Scientist: The surface this minibinder covers is a patch of strands and flanking loops on a bacterial AMMECR1 domain-containing protein.

The target sequence is: MPPSTTDLGPRLLARARQAIAHHLGLAVAPADATEPELTARGACFVTLRQRGELRGCIGSVRAQRPLAEDLDTNAVAAASRDPRFPPLTADELDHTEIEVSLLSEPEFLDFADEDALLAQLRPGEDGLILFSGCRSATFLPQVWEQLPQPQDFLAALKRKAGLDPLRRAANLMAARYQVQKWLEAPRA

The 91-residue starting binder is: SRNRRRLVVAFNILMELTDLPPGSTAVVRGYKNEDGSVDEVEIHLRASSGKRSSVRARLSSPDLQPRMVDFLEAQKAGNPGVNFKLFFERR

How do they fit together?

Colleague: The structures are predictions, and each outcome reflects how a model rates the interface, with nothing measured. Binder helices 1 and 2 cover the target's hydrophobic Phe108, Ile129, Phe131 and Met173, with polar contacts around the edge. Each variant is built on and compared with the baseline, the best binder so far.

Scientist: What happens with V8A, V9R and D63N?

Colleague: This variant far outperforms the start in silico and becomes the baseline. In binder helix 2, Asp63 sits near the target's Asp110, and asparagine replaces that like-charge pairing with a hydrogen bond. In helix 1, Ala8 keeps contact with target Glu105 and adds Pro106, while Arg9 approaches the similarly charged target Arg41. Relief of repulsion at Asp110 is a plausible cause, though no mutation is isolated.

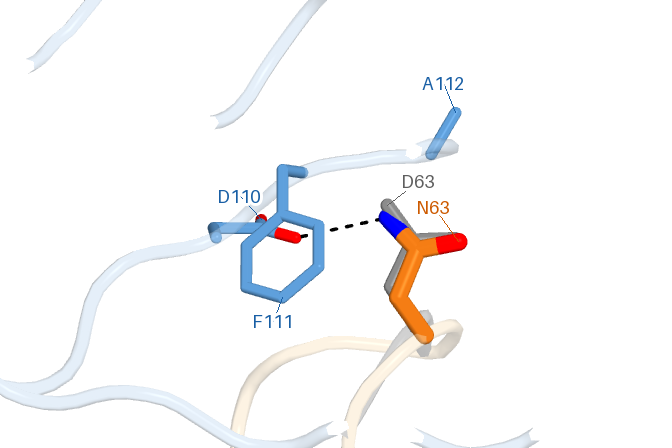
D63N is shown with the old side chain in gray, the new one in orange, and target Asp110, Phe111 and Ala112 in blue. Each close-up shows one of several predicted models, with close polar atoms joined by dashes; only those that persist from model to model count as bonds in the text.

Scientist: With those carried forward, what about T18F, R67I and A74H?

Colleague: They underperform the baseline badly in silico. The binder cannot be placed reliably, so its new contacts are unknown. In the baseline, binder Thr18 hydrogen-bonds to target Ser136, Arg67 bonds to the target backbone at Phe111 and Ala112, and Ala74 rests against target Gly133. Phenylalanine and isoleucine side chains cannot supply those bonds, and histidine may crowd the loop.

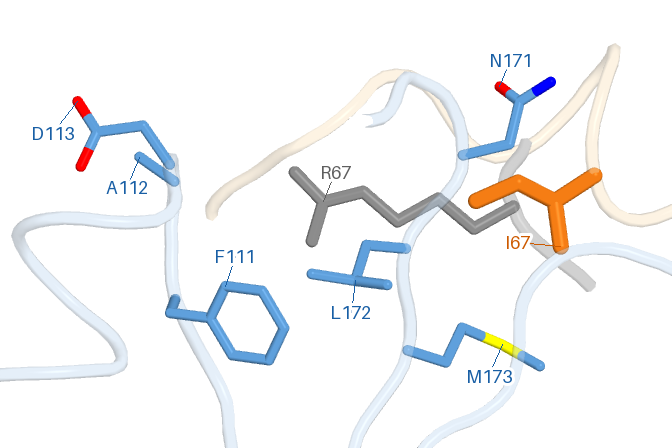
R67I is shown with target Phe111, Ala112, Asn171 and Met173.

Scientist: And A8I, R67W and Q75W?

Colleague: In silico, that set falls far below the baseline, with no dependable placement. Binder Arg67 and Gln75 normally hydrogen-bond to target loop backbone, the latter at Gly133 and Cys134. Rigid tryptophans probably struggle to match that geometry, although the larger residue at binder position 8 could also matter.

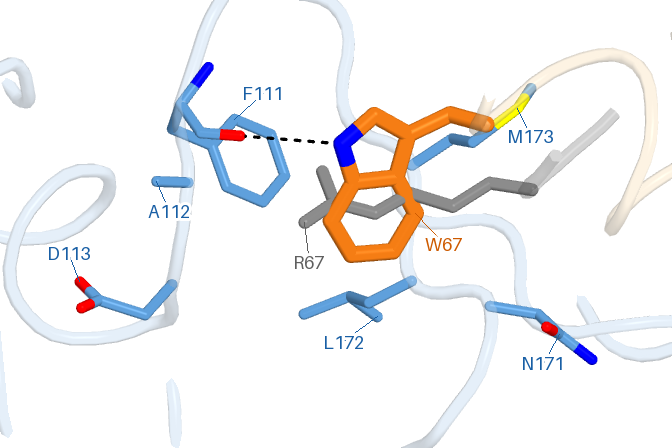
R67W appears beside target Phe111, Ala112, Asn171 and Met173.

Scientist: How do E16L, S61D and M68I fare?

Colleague: The variant underperforms by a wide margin in silico. Ser61, in a binder loop, hydrogen-bonds to target Asp110; aspartate loses that bond and brings a negative charge toward an acidic partner. Binder Ile68 loses methionine's contact with target Met173, while position 16 only grazes the target either way. Either loss could contribute.

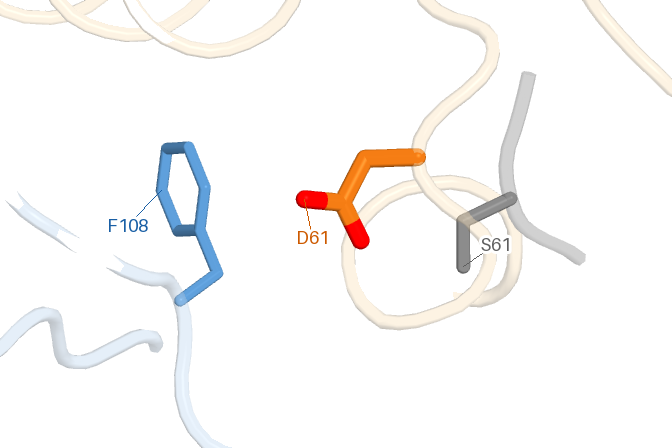
S61D is shown near target Phe108, with the old binder overlaid on the new pose.

Scientist: What do M15Q, K32L and G78A do?

Colleague: Together they underperform heavily in silico. Binder Gln15 retains methionine's contacts with target Arg62, Ile129 and Phe131 and adds a hydrogen bond to Thr138. Binder Ala78 settles against target Cys134, and position 32, on a strand, stays off the interface. However, binder Thr18 and Asp70 lose their bonds to target Ser136 and Asn171. Those losses, or the cost of placing an amide against hydrophobic residues, may outweigh the gains.

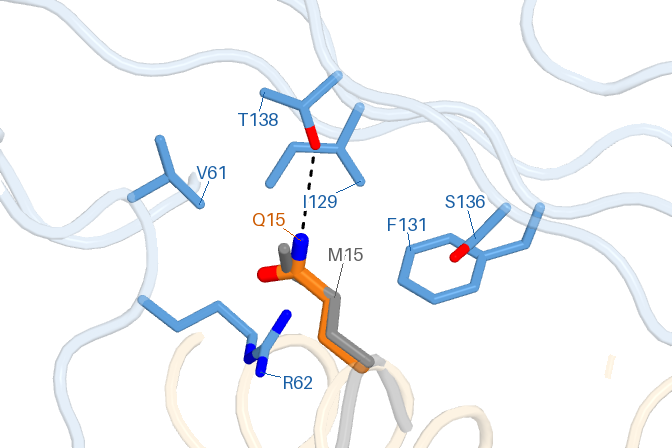
M15Q is drawn among target Arg62, Ile129, Phe131 and Thr138.

Scientist: What about F11V alone?

Colleague: It outperforms the baseline in silico and is carried forward. In helix 1, valine keeps phenylalanine's contacts with target Phe108, Phe131 and Ala175 and adds Pro106. Binder Leu14 and Met68 now reach target Phe108 too, and Thr18 rests against target Ser136, although binder Asn12 and Ser61 lose some packing. My inference is that a compact hydrophobic side chain lets both helices seat more closely.

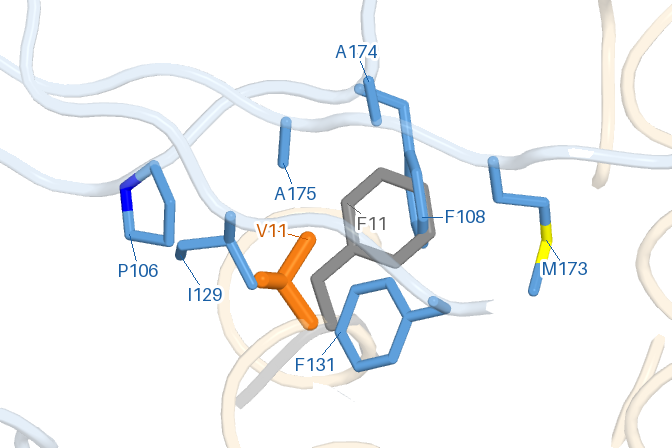
F11V is shown against target Pro106, Phe108, Phe131 and Ala175.

Scientist: From that baseline, how do M15E, E16D and T18D compare?

Colleague: They greatly underperform in silico, and the binder sits differently. Its Glu15 gives up methionine's packing against target Arg62, Ile129 and Phe131, and its Asp18 loses the bond to target Ser136. Binder Asp16 finds a hydrogen bond to target Thr138 in the altered arrangement. Carboxylates are costly to strip of water, so this partly hydrophobic patch probably suits them poorly.

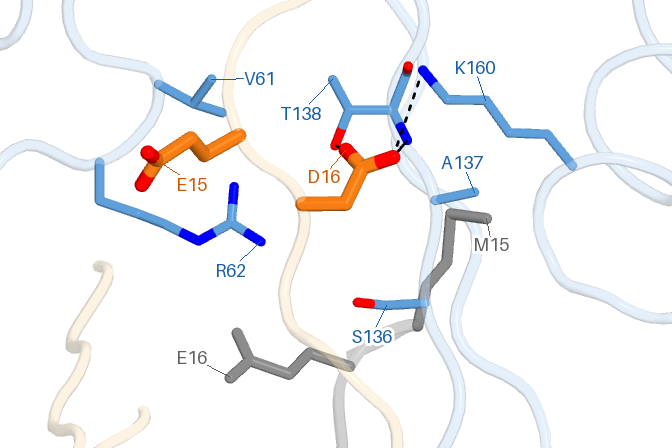
E16D and M15E are shown with target Arg62, Ser136 and Thr138, with the old binder overlaid on the new pose.

Scientist: What does L7F do?

Colleague: It underperforms in silico. Both side chains reach from helix 1 to target Phe108, so the ring gains no new partner. Meanwhile, packing is lost between binder Arg9 and target Arg41, and between binder Thr18 and target Arg135. The extra bulk may nudge the helix.

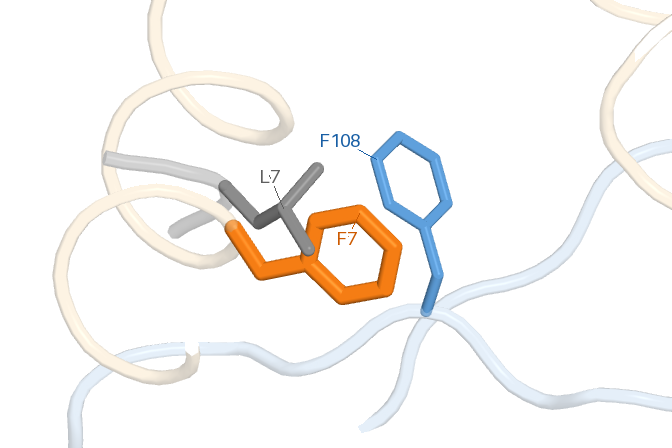
L7F is drawn beside target Phe108.

Scientist: And L14I?

Colleague: The two designs perform about equally in silico, so leucine stays. Either isomer contacts target Phe108 and Phe131 from helix 1, suggesting some tolerance for hydrophobic shape. Elsewhere, binder Asn12 gains contact with target Arg62, while binder Phe71 loses target Ser132.

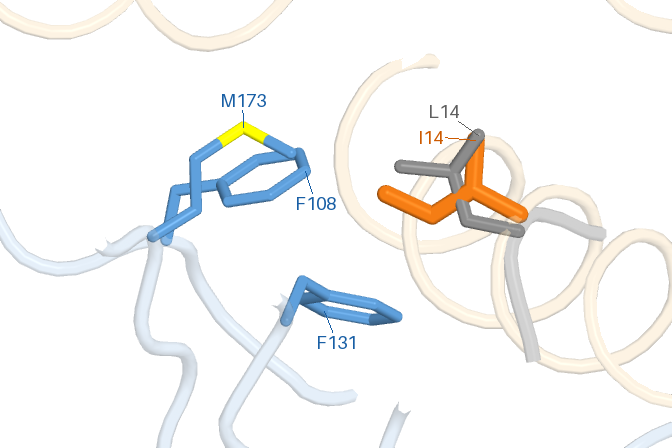
L14I appears with target Phe108, Phe131 and Met173.

Scientist: What comes of R4G, T18E and R67Y?

Colleague: In silico, this variant strongly underperforms. Binder Tyr67 still lies against target Asn171 and Met173 but lacks arginine's bonds to the Phe111 and Ala112 backbone. Nearby, binder Asn63 and Asp70 also lose hydrogen bonds. Binder Glu18 still bonds to target Ser136, and Gly4 gives up only a glancing contact, though glycine can destabilize a helix. The thinner polar network on helix 2 is a likely contributor.

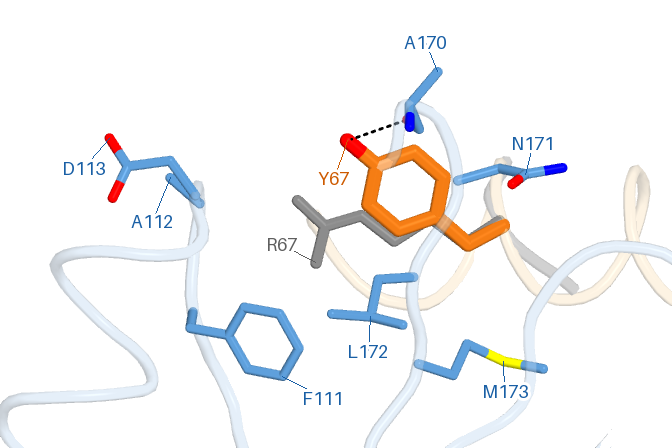
R67Y is shown with target Phe111, Ala112, Asn171 and Met173.

Scientist: How does G78M do?

Colleague: It roughly matches the baseline in silico and is not kept. Methionine in helix 2 lies against target Cys134, which glycine hardly reaches. Extra contact at this edge apparently adds little.

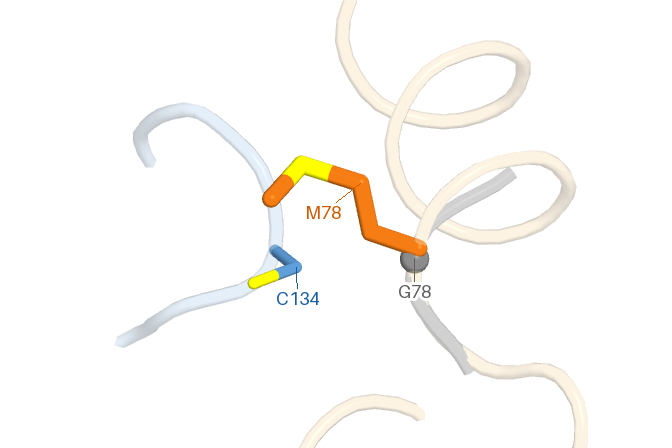
G78M is drawn next to target Cys134.

Scientist: What about V11F, L64I and A74G?

Colleague: The combination underperforms sharply in silico. Binder Phe11 adds contact with target Ile129, but Ile64 only skims target Phe108 and Met173, where leucine packs, and Gly74 loosens contact with target Gly133. Binder Leu7 and Thr18 also lose packing. Phenylalanine already ranks below valine at position 11, and the helix 2 mutations may compound that.

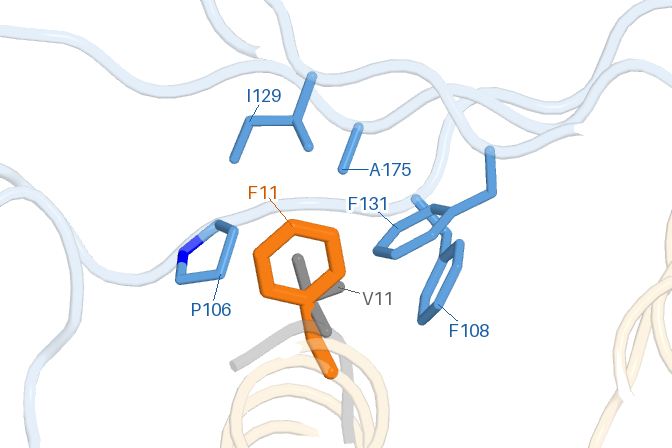
V11F is shown among target Pro106, Phe108, Ile129, Phe131 and Ala175.

Scientist: And N12S?

Colleague: Performance in silico is essentially level, and asparagine stays. Either residue in helix 1 merely brushes the target around Arg62 and Ala63, so there seems little to gain or lose.

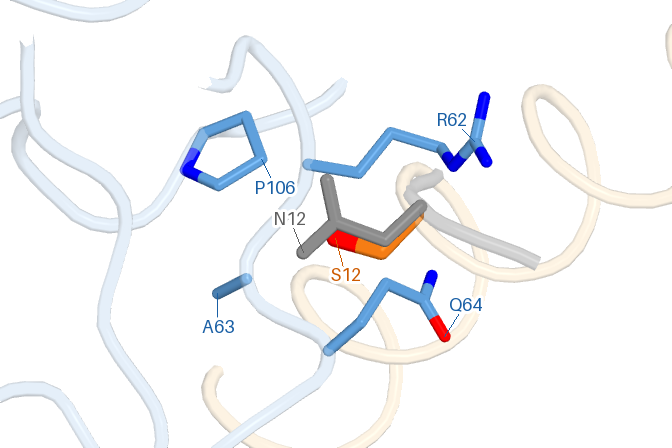
N12S appears near target Arg62, Ala63, Gln64 and Pro106.

Scientist: What is the result of R5N, R67K and M68Q?

Colleague: They underperform severely in silico, leaving the binder's placement uncertain. Binder Arg5 is marginal to the baseline interface, but Met68 covers target Phe108 and Met173, where glutamine would be more polar. Lysine keeps the charge of binder Arg67 without the flat guanidinium group suited to bridging backbone carbonyls. Either change might be responsible.

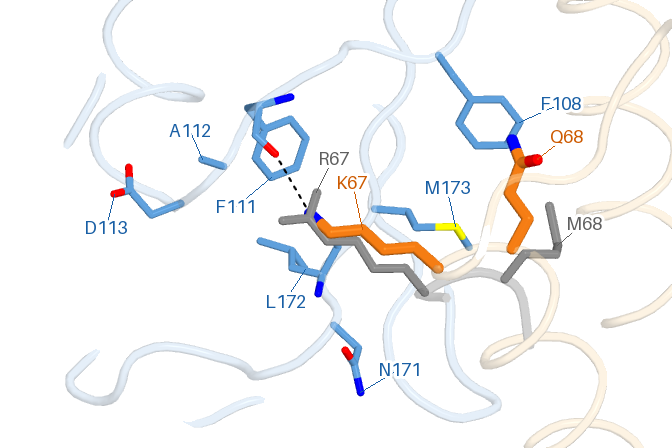
R67K and M68Q are shown with target Phe108, Phe111, Ala112 and Met173.

Scientist: How about V11F, T18D and K51G?

Colleague: The baseline far outperforms this variant in silico. Binder Phe11 trades target Pro106 and Ala175 for Met173, while Asp18 loses threonine's hold on target Arg135 and Ser136. Binder Leu14 and Met15 shed hydrophobic contacts too. Lys51, on a binder strand, has only a faint contact to lose, so disturbed seating of helix 1 seems the likelier explanation.

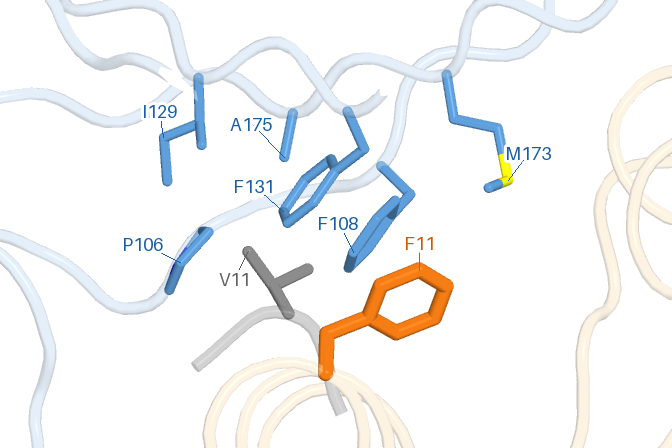
V11F is drawn with target Pro106, Phe108, Phe131, Met173 and Ala175.

Scientist: What does V11Y do by itself?

Colleague: Tyrosine greatly underperforms valine in silico. It hydrogen-bonds to the backbone of target Val61 and reaches Ile129, but loses Ala175. Binder Thr18 also stops packing against target Arg135 and Ser136. As with phenylalanine, a large ring here seems to cost contacts elsewhere along the helix.

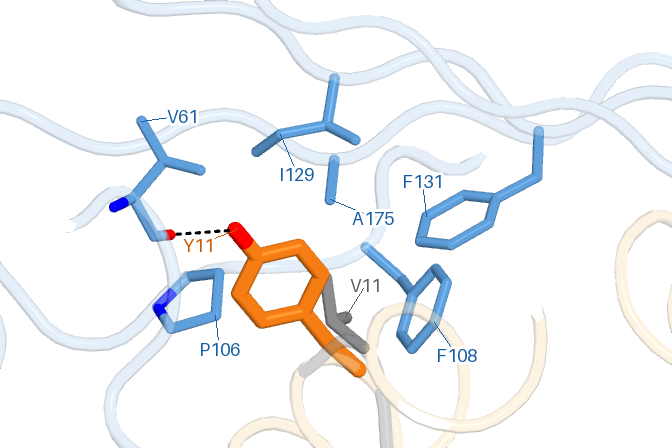
V11Y is shown with target Val61, Phe108, Ile129 and Phe131.

Scientist: And V11L, L14E and F71Y?

Colleague: In silico they underperform by a large margin, with the binder repositioned. Its Leu11 and Glu14 leave target Phe108 and Phe131, ending up near target Arg84 and Val61 respectively. Binder Tyr71 bonds to the target backbone at Ser132 and Gly133 but loses phenylalanine's contact with Phe131. A charge at position 14 plausibly disrupts the hydrophobic face, though the effects cannot be separated.

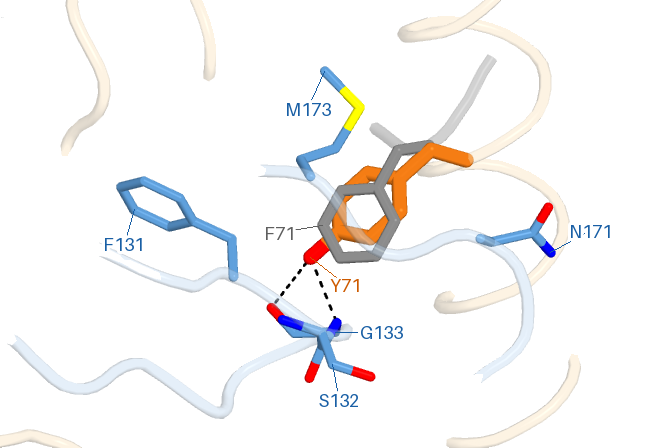
F71Y appears with target Phe131, Ser132, Gly133 and Met173, with the old binder overlaid on the new pose.

Scientist: Which design ranks best overall?

Colleague: The one carrying V8A, V9R, F11V and D63N. It far outperforms the start in silico, and its interface is predicted with confidence.

Its sequence is: SRNRRRLARAVNILMELTDLPPGSTAVVRGYKNEDGSVDEVEIHLRASSGKRSSVRARLSSPNLQPRMVDFLEAQKAGNPGVNFKLFFERR

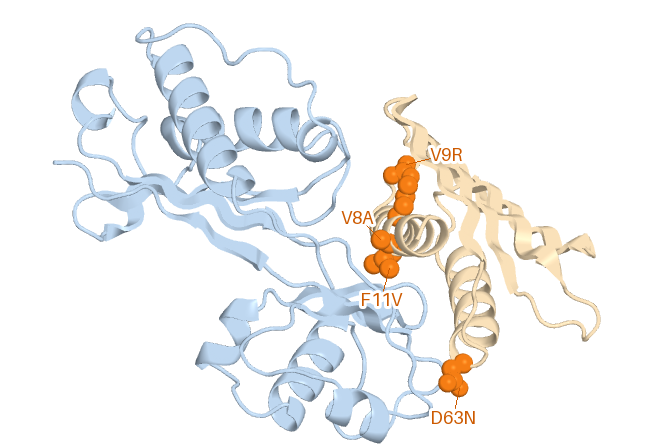
The whole final complex shows the target in pale blue and the binder in pale orange, with side chains that differ from the start as orange spheres.

Scientist: So what does this target want from a binder?

Colleague: The predictions favor a hydrophobic face over target Phe108, Ile129, Phe131 and Met173, formed by binder Leu7, Val11, Leu14, Met15, Leu64, Met68 and Phe71. Single mutations give the clearest guidance: valine is preferred to phenylalanine or tyrosine at 11, and leucine to phenylalanine at 7. Isoleucine at 14, serine at 12 and methionine at 78 make little difference.

Around that face, they favor hydrogen-bonding side chains: binder Thr18 for target Ser136, neutral Ser61 and Asn63 for target Asp110, Asp70 for target Asn171, and Arg67 and Gln75 for the target's loop backbone. They argue against acids near Asp110, polar or charged residues in the hydrophobic face, and replacing binder Arg67. These preferences are less certain, since they rest on modelled contacts and combined mutations. Throughout, an added contact is best weighed against what the rest of the interface loses.